User: The target is an N-acetyltransferase domain-containing protein from Nostocales, possibly just one domain of it.

Target sequence: MIEIKPLSKQTLTAAIDLADKVFQYQRWWEKASWVFQLSLIHGYFPKLLLGLLGISWCHYWVAVNEKADVLGITGLYTRSGNSETYWLGWTCVNPEARGQGIGAKLVDFVISQAKNSGANYLKLYTSDLPDNAIARQLYERRGFELVQQVLQKHKQTTFNILYYQLPLK

Starting antibody Fv: VH: EVQLVESGGGLVQPGGSLRLSCAASGYTASVYYNNWVRQAPGKGLEWVGMINNKSGNIRYNQKFKDRFTISVDKSKNTLYLQMNSLRAEDTAVYYCARYEITSSGSDLDYWGQGTLVTVSS VL: DIQMTQSPSSLSASVGDRVTITCRASKTIEFFLAWYQQKPGKAPKLLIYSASYLQSGVPSRFSGSGSGTDFTLTISSLQPEDFATYYCQQYDSYPLTFGQGTKVEIK

Where does the antibody sit?

Advisor: Mostly on strands, covering target Glu145 to Val150, Trp87, Tyr121, Lys123 and Tyr163, plus a loop around Asn82. All structures and binding effects here are computed, not measured, and may be mistaken. Antibody residues are labelled heavy or light, and numbering is sequential along each chain. Each variant is built on and compared with the best so far, called the working design.

User: Does the variant with heavy Asn52 to Met and heavy Ser103 to Tyr hold the target more tightly?

Advisor: Seemingly not; its predicted grip loosens. Heavy Met52 still rests against target Glu145, and heavy Tyr103 newly reaches target Leu146, Leu162 and Asn160. Heavy Arg59 gains a salt bridge to Glu145, but heavy Ser55 loses its hydrogen bond there. Added contacts need not add strength.

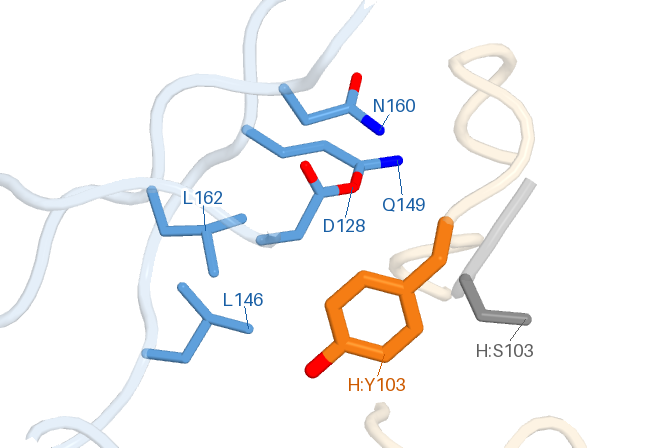
Heavy Ser103 to Tyr, with the old side chain gray, the new orange, and target residues including Leu146, Asn160 and Leu162 blue. Only one of the repeated predictions is pictured each time, with dashes for its possible hydrogen bonds; only those that persist from model to model count as bonds in the text.

User: Do heavy Lys54 to His, Arg59 to Val and Ser103 to Glu sacrifice binding strength?

Advisor: Yes, a great deal of predicted strength. Heavy Lys54 originally pairs with target Glu140, and heavy Arg59 lies against target Pro167. The variant cannot be placed reliably, but stripping positive charge near target glutamates may hurt.

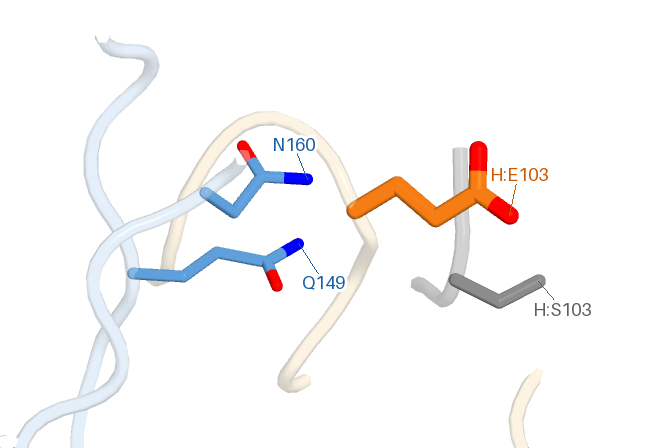
Heavy Ser103 to Glu, overlaid on the earlier pose beside target Gln149 and Asn160.

User: Is binding enhanced by heavy Tyr99 to Arg with light Ser93 to Asp?

Advisor: No, it is predicted to diminish. Heavy Arg99 hydrogen-bonds to target Val147 and Gln148, which the tyrosine only grazes, and light Asp93 adds a bond to target Tyr121. Bonds to target Gln149 and Trp87 disappear elsewhere, and the new charges may be costly to pull out of water.

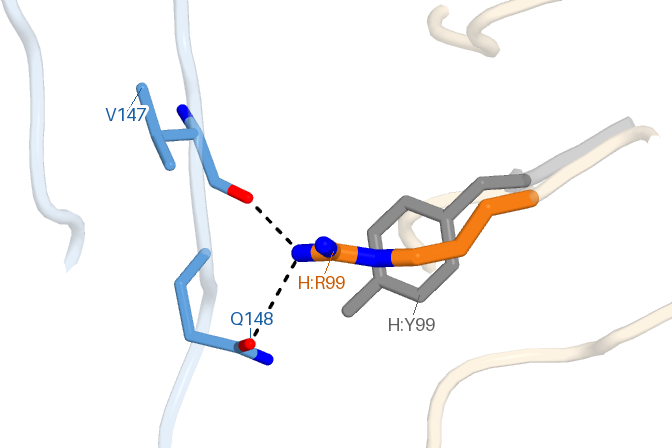
Heavy Tyr99 to Arg beside target Val147 and Gln148.

User: Do heavy Ile101 to Val and light Asp92 to Gln tighten the hold?

Advisor: Seemingly not; the modelled hold slackens. The valine still covers target Leu146, Val147 and Gln149. Light Gln92 hydrogen-bonds to target Thr85 and Lys123 but, being neutral, gives up the aspartate's salt bridge to that lysine. This may matter, though light Glu30 also leaves target Trp87.

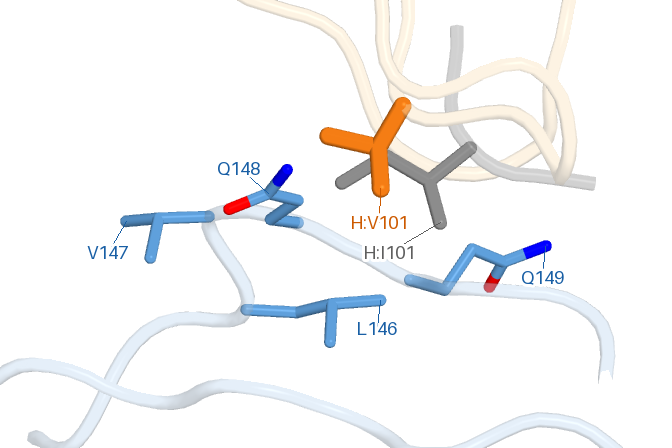
Heavy Ile101 to Val against target Leu146 through Gln149.

User: Does pairing heavy Arg59 to Phe with light Asp92 to Gln cost strength?

Advisor: Yes, the expected loss is large. Heavy position 59 shifts from target Pro167 to Glu145, setting an oily ring against an acid. The salt bridge to target Lys123 vanishes again. Both light Gln92 variants fare worse, suggesting that the charge matters, although neither isolates it.

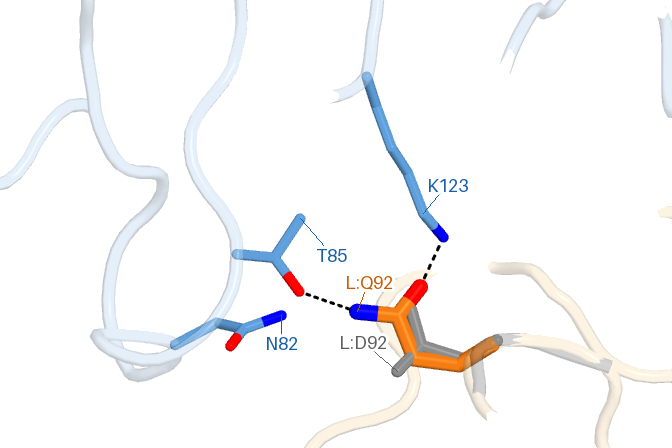
Light Asp92 to Gln among target Asn82, Thr85 and Lys123.

User: Do heavy Asn52 to Tyr and light Glu30 to Asp enhance binding?

Advisor: Yes, predicted binding is enhanced, and this becomes the working design. Heavy Tyr52 keeps the contact with target Glu145 and adds a hydrogen bond to the backbone of target Leu146. Light Asp30 trades the glutamate's contacts with target Trp87 for a salt bridge to target Arg79. The tyrosine's reach, the new charge pair or both could be responsible.

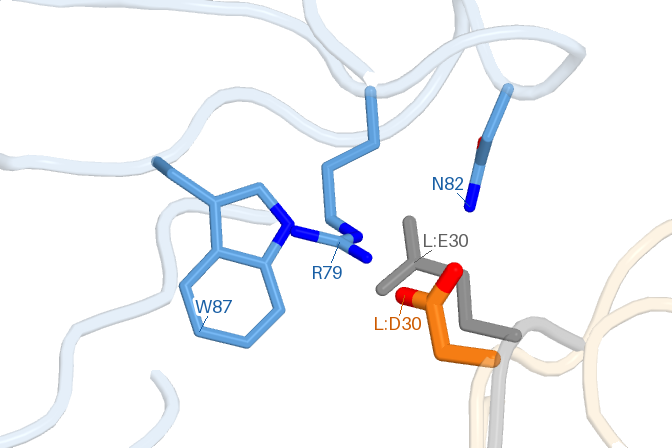
Light Glu30 to Asp near target Arg79, Asn82 and Trp87.

User: Is the grip tighter with heavy Tyr52 to Asn and light Tyr94 to Asp?

Advisor: Seemingly not; the computed grip is far looser. Heavy Asn52 forfeits the bond to target Leu146. Light Asp94 keeps its backbone bond to target Tyr121 but loses the tyrosine's bond to target Gln165. Both replacements are probably too short to span those gaps.

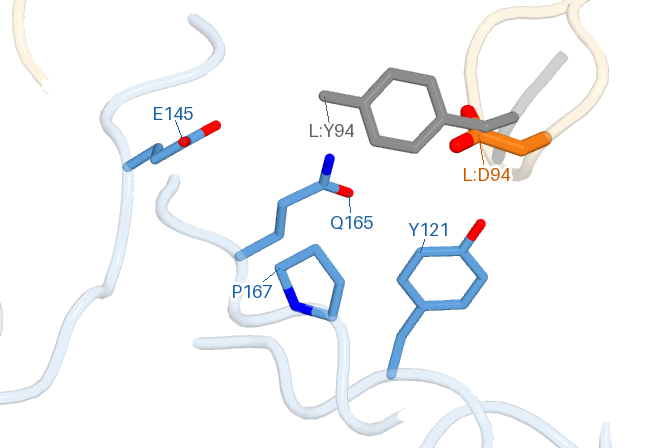
Light Tyr94 to Asp with target Tyr121, Gln165 and Pro167.

User: Is strength sacrificed by heavy Ser55 to Gln, light Asp30 to Glu and light Tyr49 to Met?

Advisor: Yes, predicted strength falls sharply. In the working design, heavy Ser55 bonds to target Glu145, light Asp30 pairs with target Arg79, and light Tyr49, in the framework, skims target Gln148 to Val150. No trustworthy arrangement emerges for the variant, so contacts cannot explain the fall.

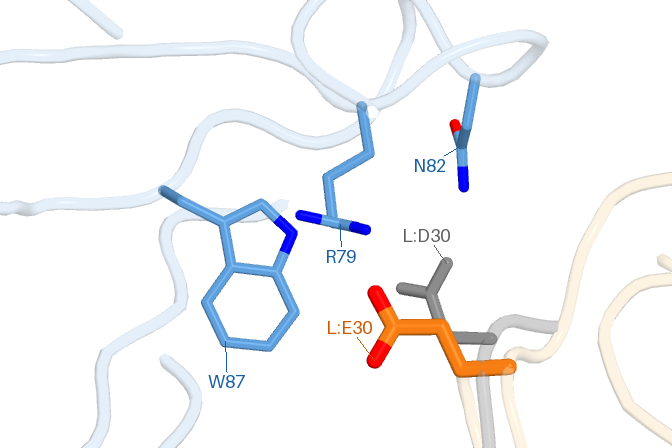
Light Asp30 to Glu near target Arg79, Asn82 and Trp87.

User: Is binding improved by heavy Arg59 to Lys, heavy Asp107 to Glu and light Phe32 to Leu?

Advisor: No, it is predicted to be greatly diminished. Beforehand, heavy Arg59 pairs with target Glu145, heavy Asp107 bonds to target Gln149, and light Phe32 nestles among target Trp87, Val147, Gln148 and Tyr163. The new geometry is uncertain. Since the swaps preserve charge and general character, exact shape may be what counts.

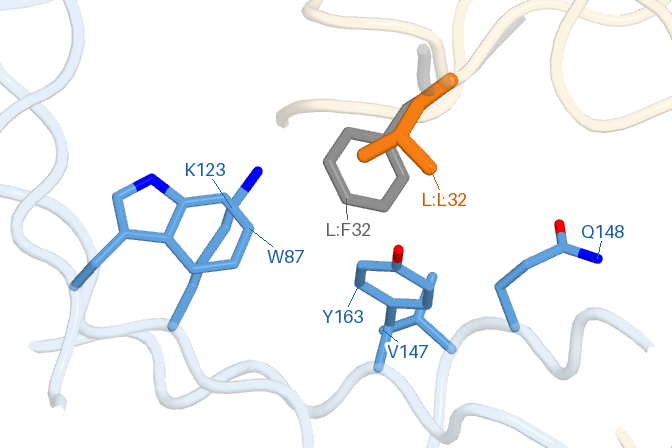
Light Phe32 to Leu among target Trp87, Val147 and Tyr163.

User: Does the variant with heavy Asn34 to Asp and light Thr28 to Ser hold on more tightly?

Advisor: Seemingly yes, by prediction, and both swaps join the working design. Light Thr28 simply leans on target Gly81 and Asn82, whereas the serine's backbone hydrogen-bonds to both, perhaps because a smaller side chain lets the loops approach. Heavy position 34 has no lasting target contact either way, though it could act indirectly.

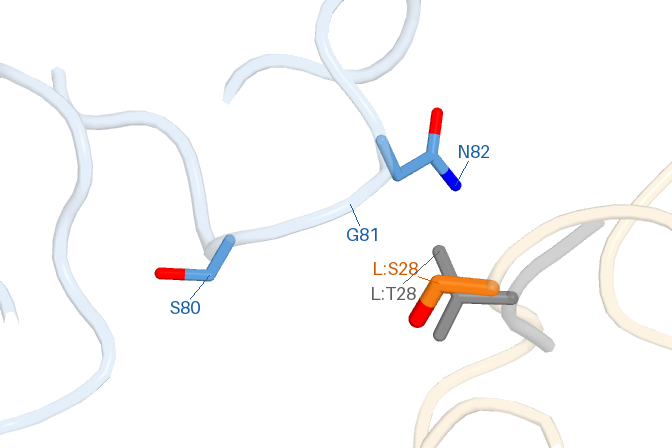
Light Thr28 to Ser beside target Ser80, Gly81 and Asn82.

User: Do heavy Lys54 to Glu, heavy Ser103 to Asp and light Phe31 to Leu give up strength?

Advisor: No, modelled strength is preserved, though the swaps are not kept. Heavy position 54 loses its salt bridge to target Glu140, heavy 103 its faint touch on target Gln149 and Asn160, and light 31 its packing against target Tyr163. Those contacts appear dispensable.

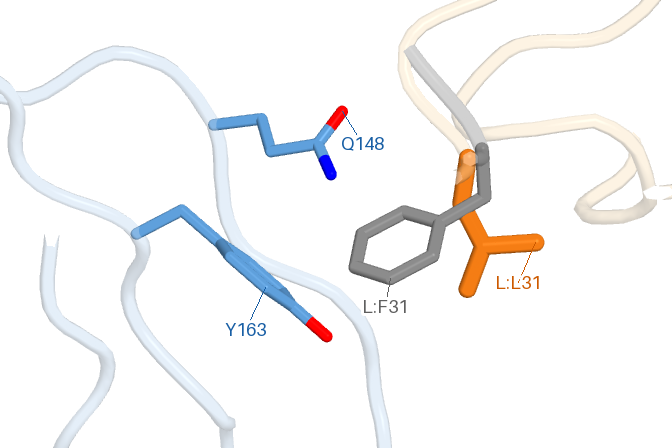
Light Phe31 to Leu near target Gln148 and Tyr163.

User: Is binding enhanced by heavy Tyr99 to Gln with light Asp92 to Glu?

Advisor: No, predicted binding is essentially unaltered, and the working design stands. The longer light Glu92 retains the salt bridge to target Lys123 and adds hydrogen bonds to target Asn82 and Thr85. Heavy Gln99 loses only marginal contacts. Either acid seems acceptable opposite the lysine.

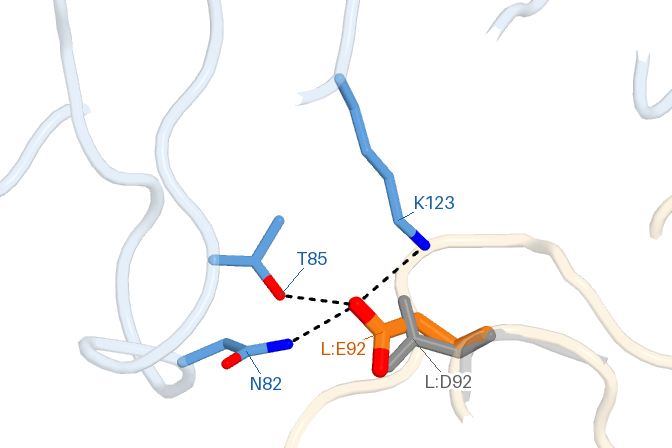
Light Asp92 to Glu among target Asn82, Thr85 and Lys123.

User: Do heavy Asn57 to His and light Tyr91 to Met firm up the grip?

Advisor: Seemingly not; the expected grip weakens. Heavy His57 preserves the hydrogen bond to target Glu145. Light Met91, lacking a ring and hydroxyl, loses the tyrosine's packing against target Val147 and Gln148 and its bond to the latter, making it the likelier cause.

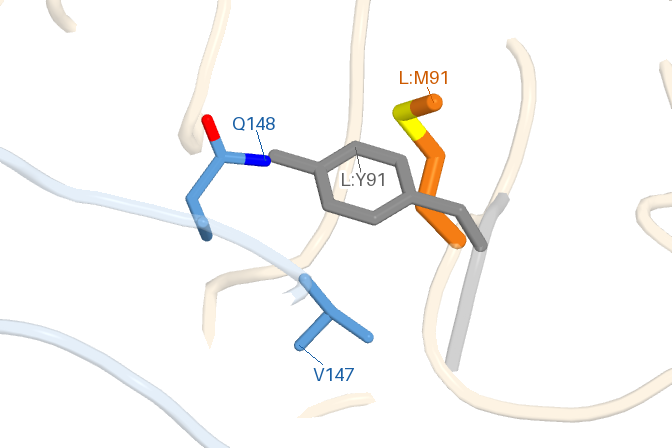
Light Tyr91 to Met beside target Val147 and Gln148.

User: Do heavy Asp107 to Thr and light Phe32 to Pro sacrifice strength?

Advisor: Yes, computed strength drops steeply. Heavy Thr107 loses the bond to the backbone of target Gln149. Light Pro32 abandons the whole patch that the phenylalanine covers, and neighboring light-chain contacts slip too. Proline offers no broad aromatic face and may also distort the loop.

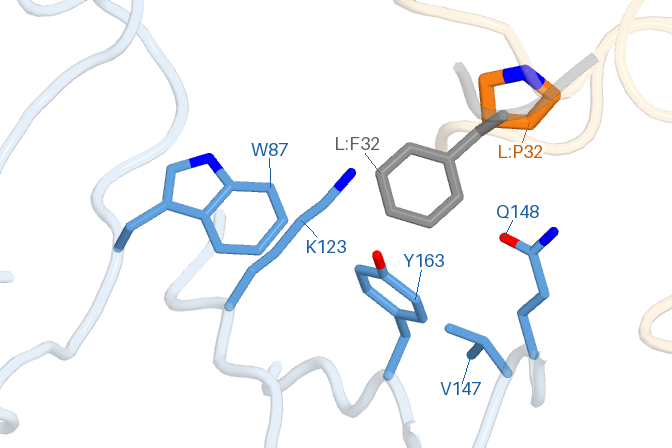
Light Phe32 to Pro with target Trp87, Lys123, Val147, Gln148 and Tyr163.

User: Does binding benefit from heavy Asp107 to Val and light Tyr94 to Lys?

Advisor: No, modelled binding is diminished. The nonpolar valine cannot replace the aspartate's bond to target Gln149. Light Lys94 keeps the bonds to target Tyr121 and Gln165, but exchanges a ring for a flexible, charged chain. Either change could contribute.

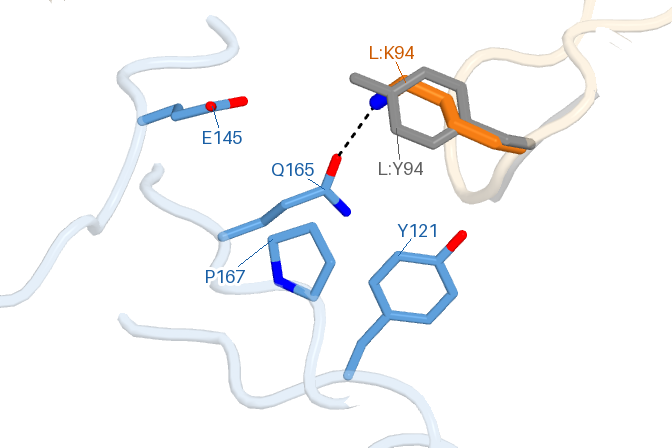
Light Tyr94 to Lys near target Tyr121, Glu145 and Gln165.

User: Is the hold tighter with light Asp30 to Tyr, Phe31 to Leu and Asp92 to Glu?

Advisor: Seemingly yes; the predicted hold tightens, and all three enter the working design. Light Tyr30 replaces the salt bridge to target Arg79 with packing against Arg79 and Trp87, whose flat groups suit a ring. Light Leu31 only brushes target Tyr163, while light Glu92 again adds bonds to target Asn82 and Thr85. Those two swaps appear earlier in variants with little effect, which points to the tyrosine without proving it.

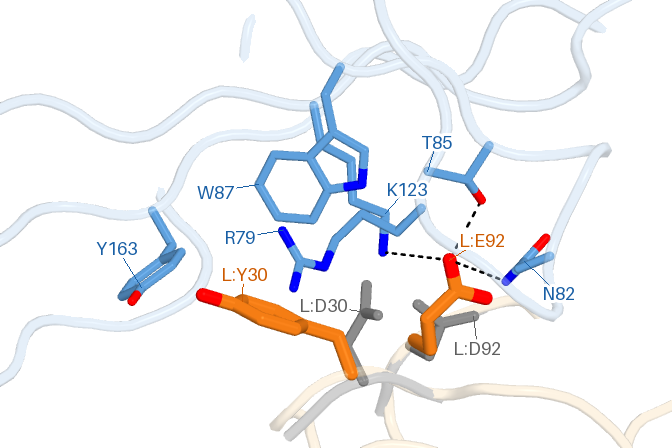
Light Asp92 to Glu and Asp30 to Tyr with target Arg79, Asn82, Thr85, Trp87 and Lys123.

User: Do heavy Ile101 to Tyr, heavy Thr102 to Asn and light Tyr53 to Ile cost strength?

Advisor: No, expected strength is preserved, and the working design stays unchanged. Heavy Tyr101 covers much the same strand as the isoleucine, adding a bond to the backbone of target Val147. Heavy Asn102 still bonds through its own backbone to target Gln149, and light Ile53 still meets target Val150. These roles seem open to different side chains.

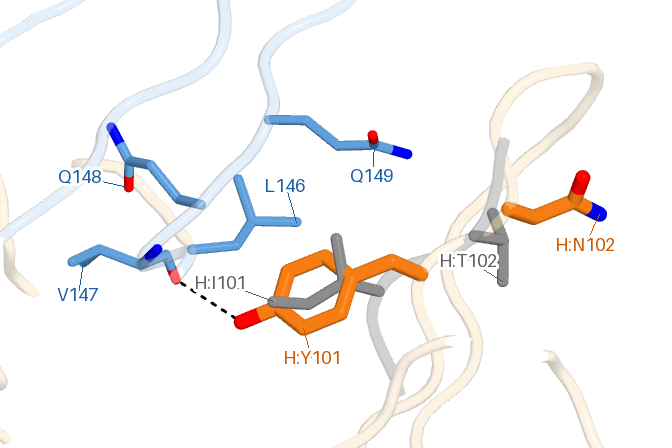
Heavy Ile101 to Tyr and Thr102 to Asn along target Leu146 through Gln149.

User: Which design is best overall?

Advisor: The one carrying heavy Asp34 and Tyr52 with light Ser28, Tyr30, Leu31 and Glu92. It is predicted to bind far better than the start, with a confidently modelled interface.

Its sequence: VH: EVQLVESGGGLVQPGGSLRLSCAASGYTASVYYDNWVRQAPGKGLEWVGMIYNKSGNIRYNQKFKDRFTISVDKSKNTLYLQMNSLRAEDTAVYYCARYEITSSGSDLDYWGQGTLVTVSS VL: DIQMTQSPSSLSASVGDRVTITCRASKSIYLFLAWYQQKPGKAPKLLIYSASYLQSGVPSRFSGSGSGTDFTLTISSLQPEDFATYYCQQYESYPLTFGQGTKVEIK

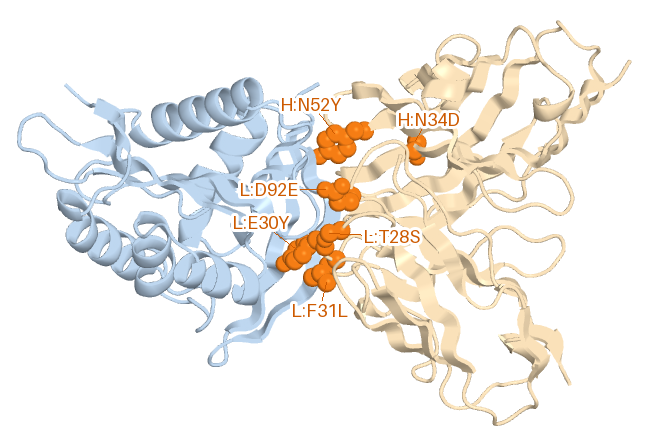
The whole complex, with the target pale blue, the antibody pale orange and side chains that differ from the start as orange spheres.

User: What does this target want from a binder?

Advisor: The predictions favor aromatic side chains across its strands: light Phe32 among target Trp87, Val147 and Tyr163, light Tyr30 against target Arg79 and Trp87, and light Tyr91 at target Gln148. Tyrosine's long reach also seems useful at heavy 52 and light 94, bonding to target Leu146 and Gln165 respectively.

Around these, they favor an acid at light 92 facing target Lys123, arginine at heavy 59 facing target Glu145, a hydrophobic side chain at heavy 101 over target Leu146 and Val147, and a small residue at light 28 beside target Gly81. Heavy 54 and 102 and light 31 and 53 look more tolerant.

They discourage removing the central rings, neutralizing light 92, or replacing heavy Arg59 or Asp107, even though the latter shows no steady target contact in the final design. Because every variant combines swaps, each of these preferences remains an inference.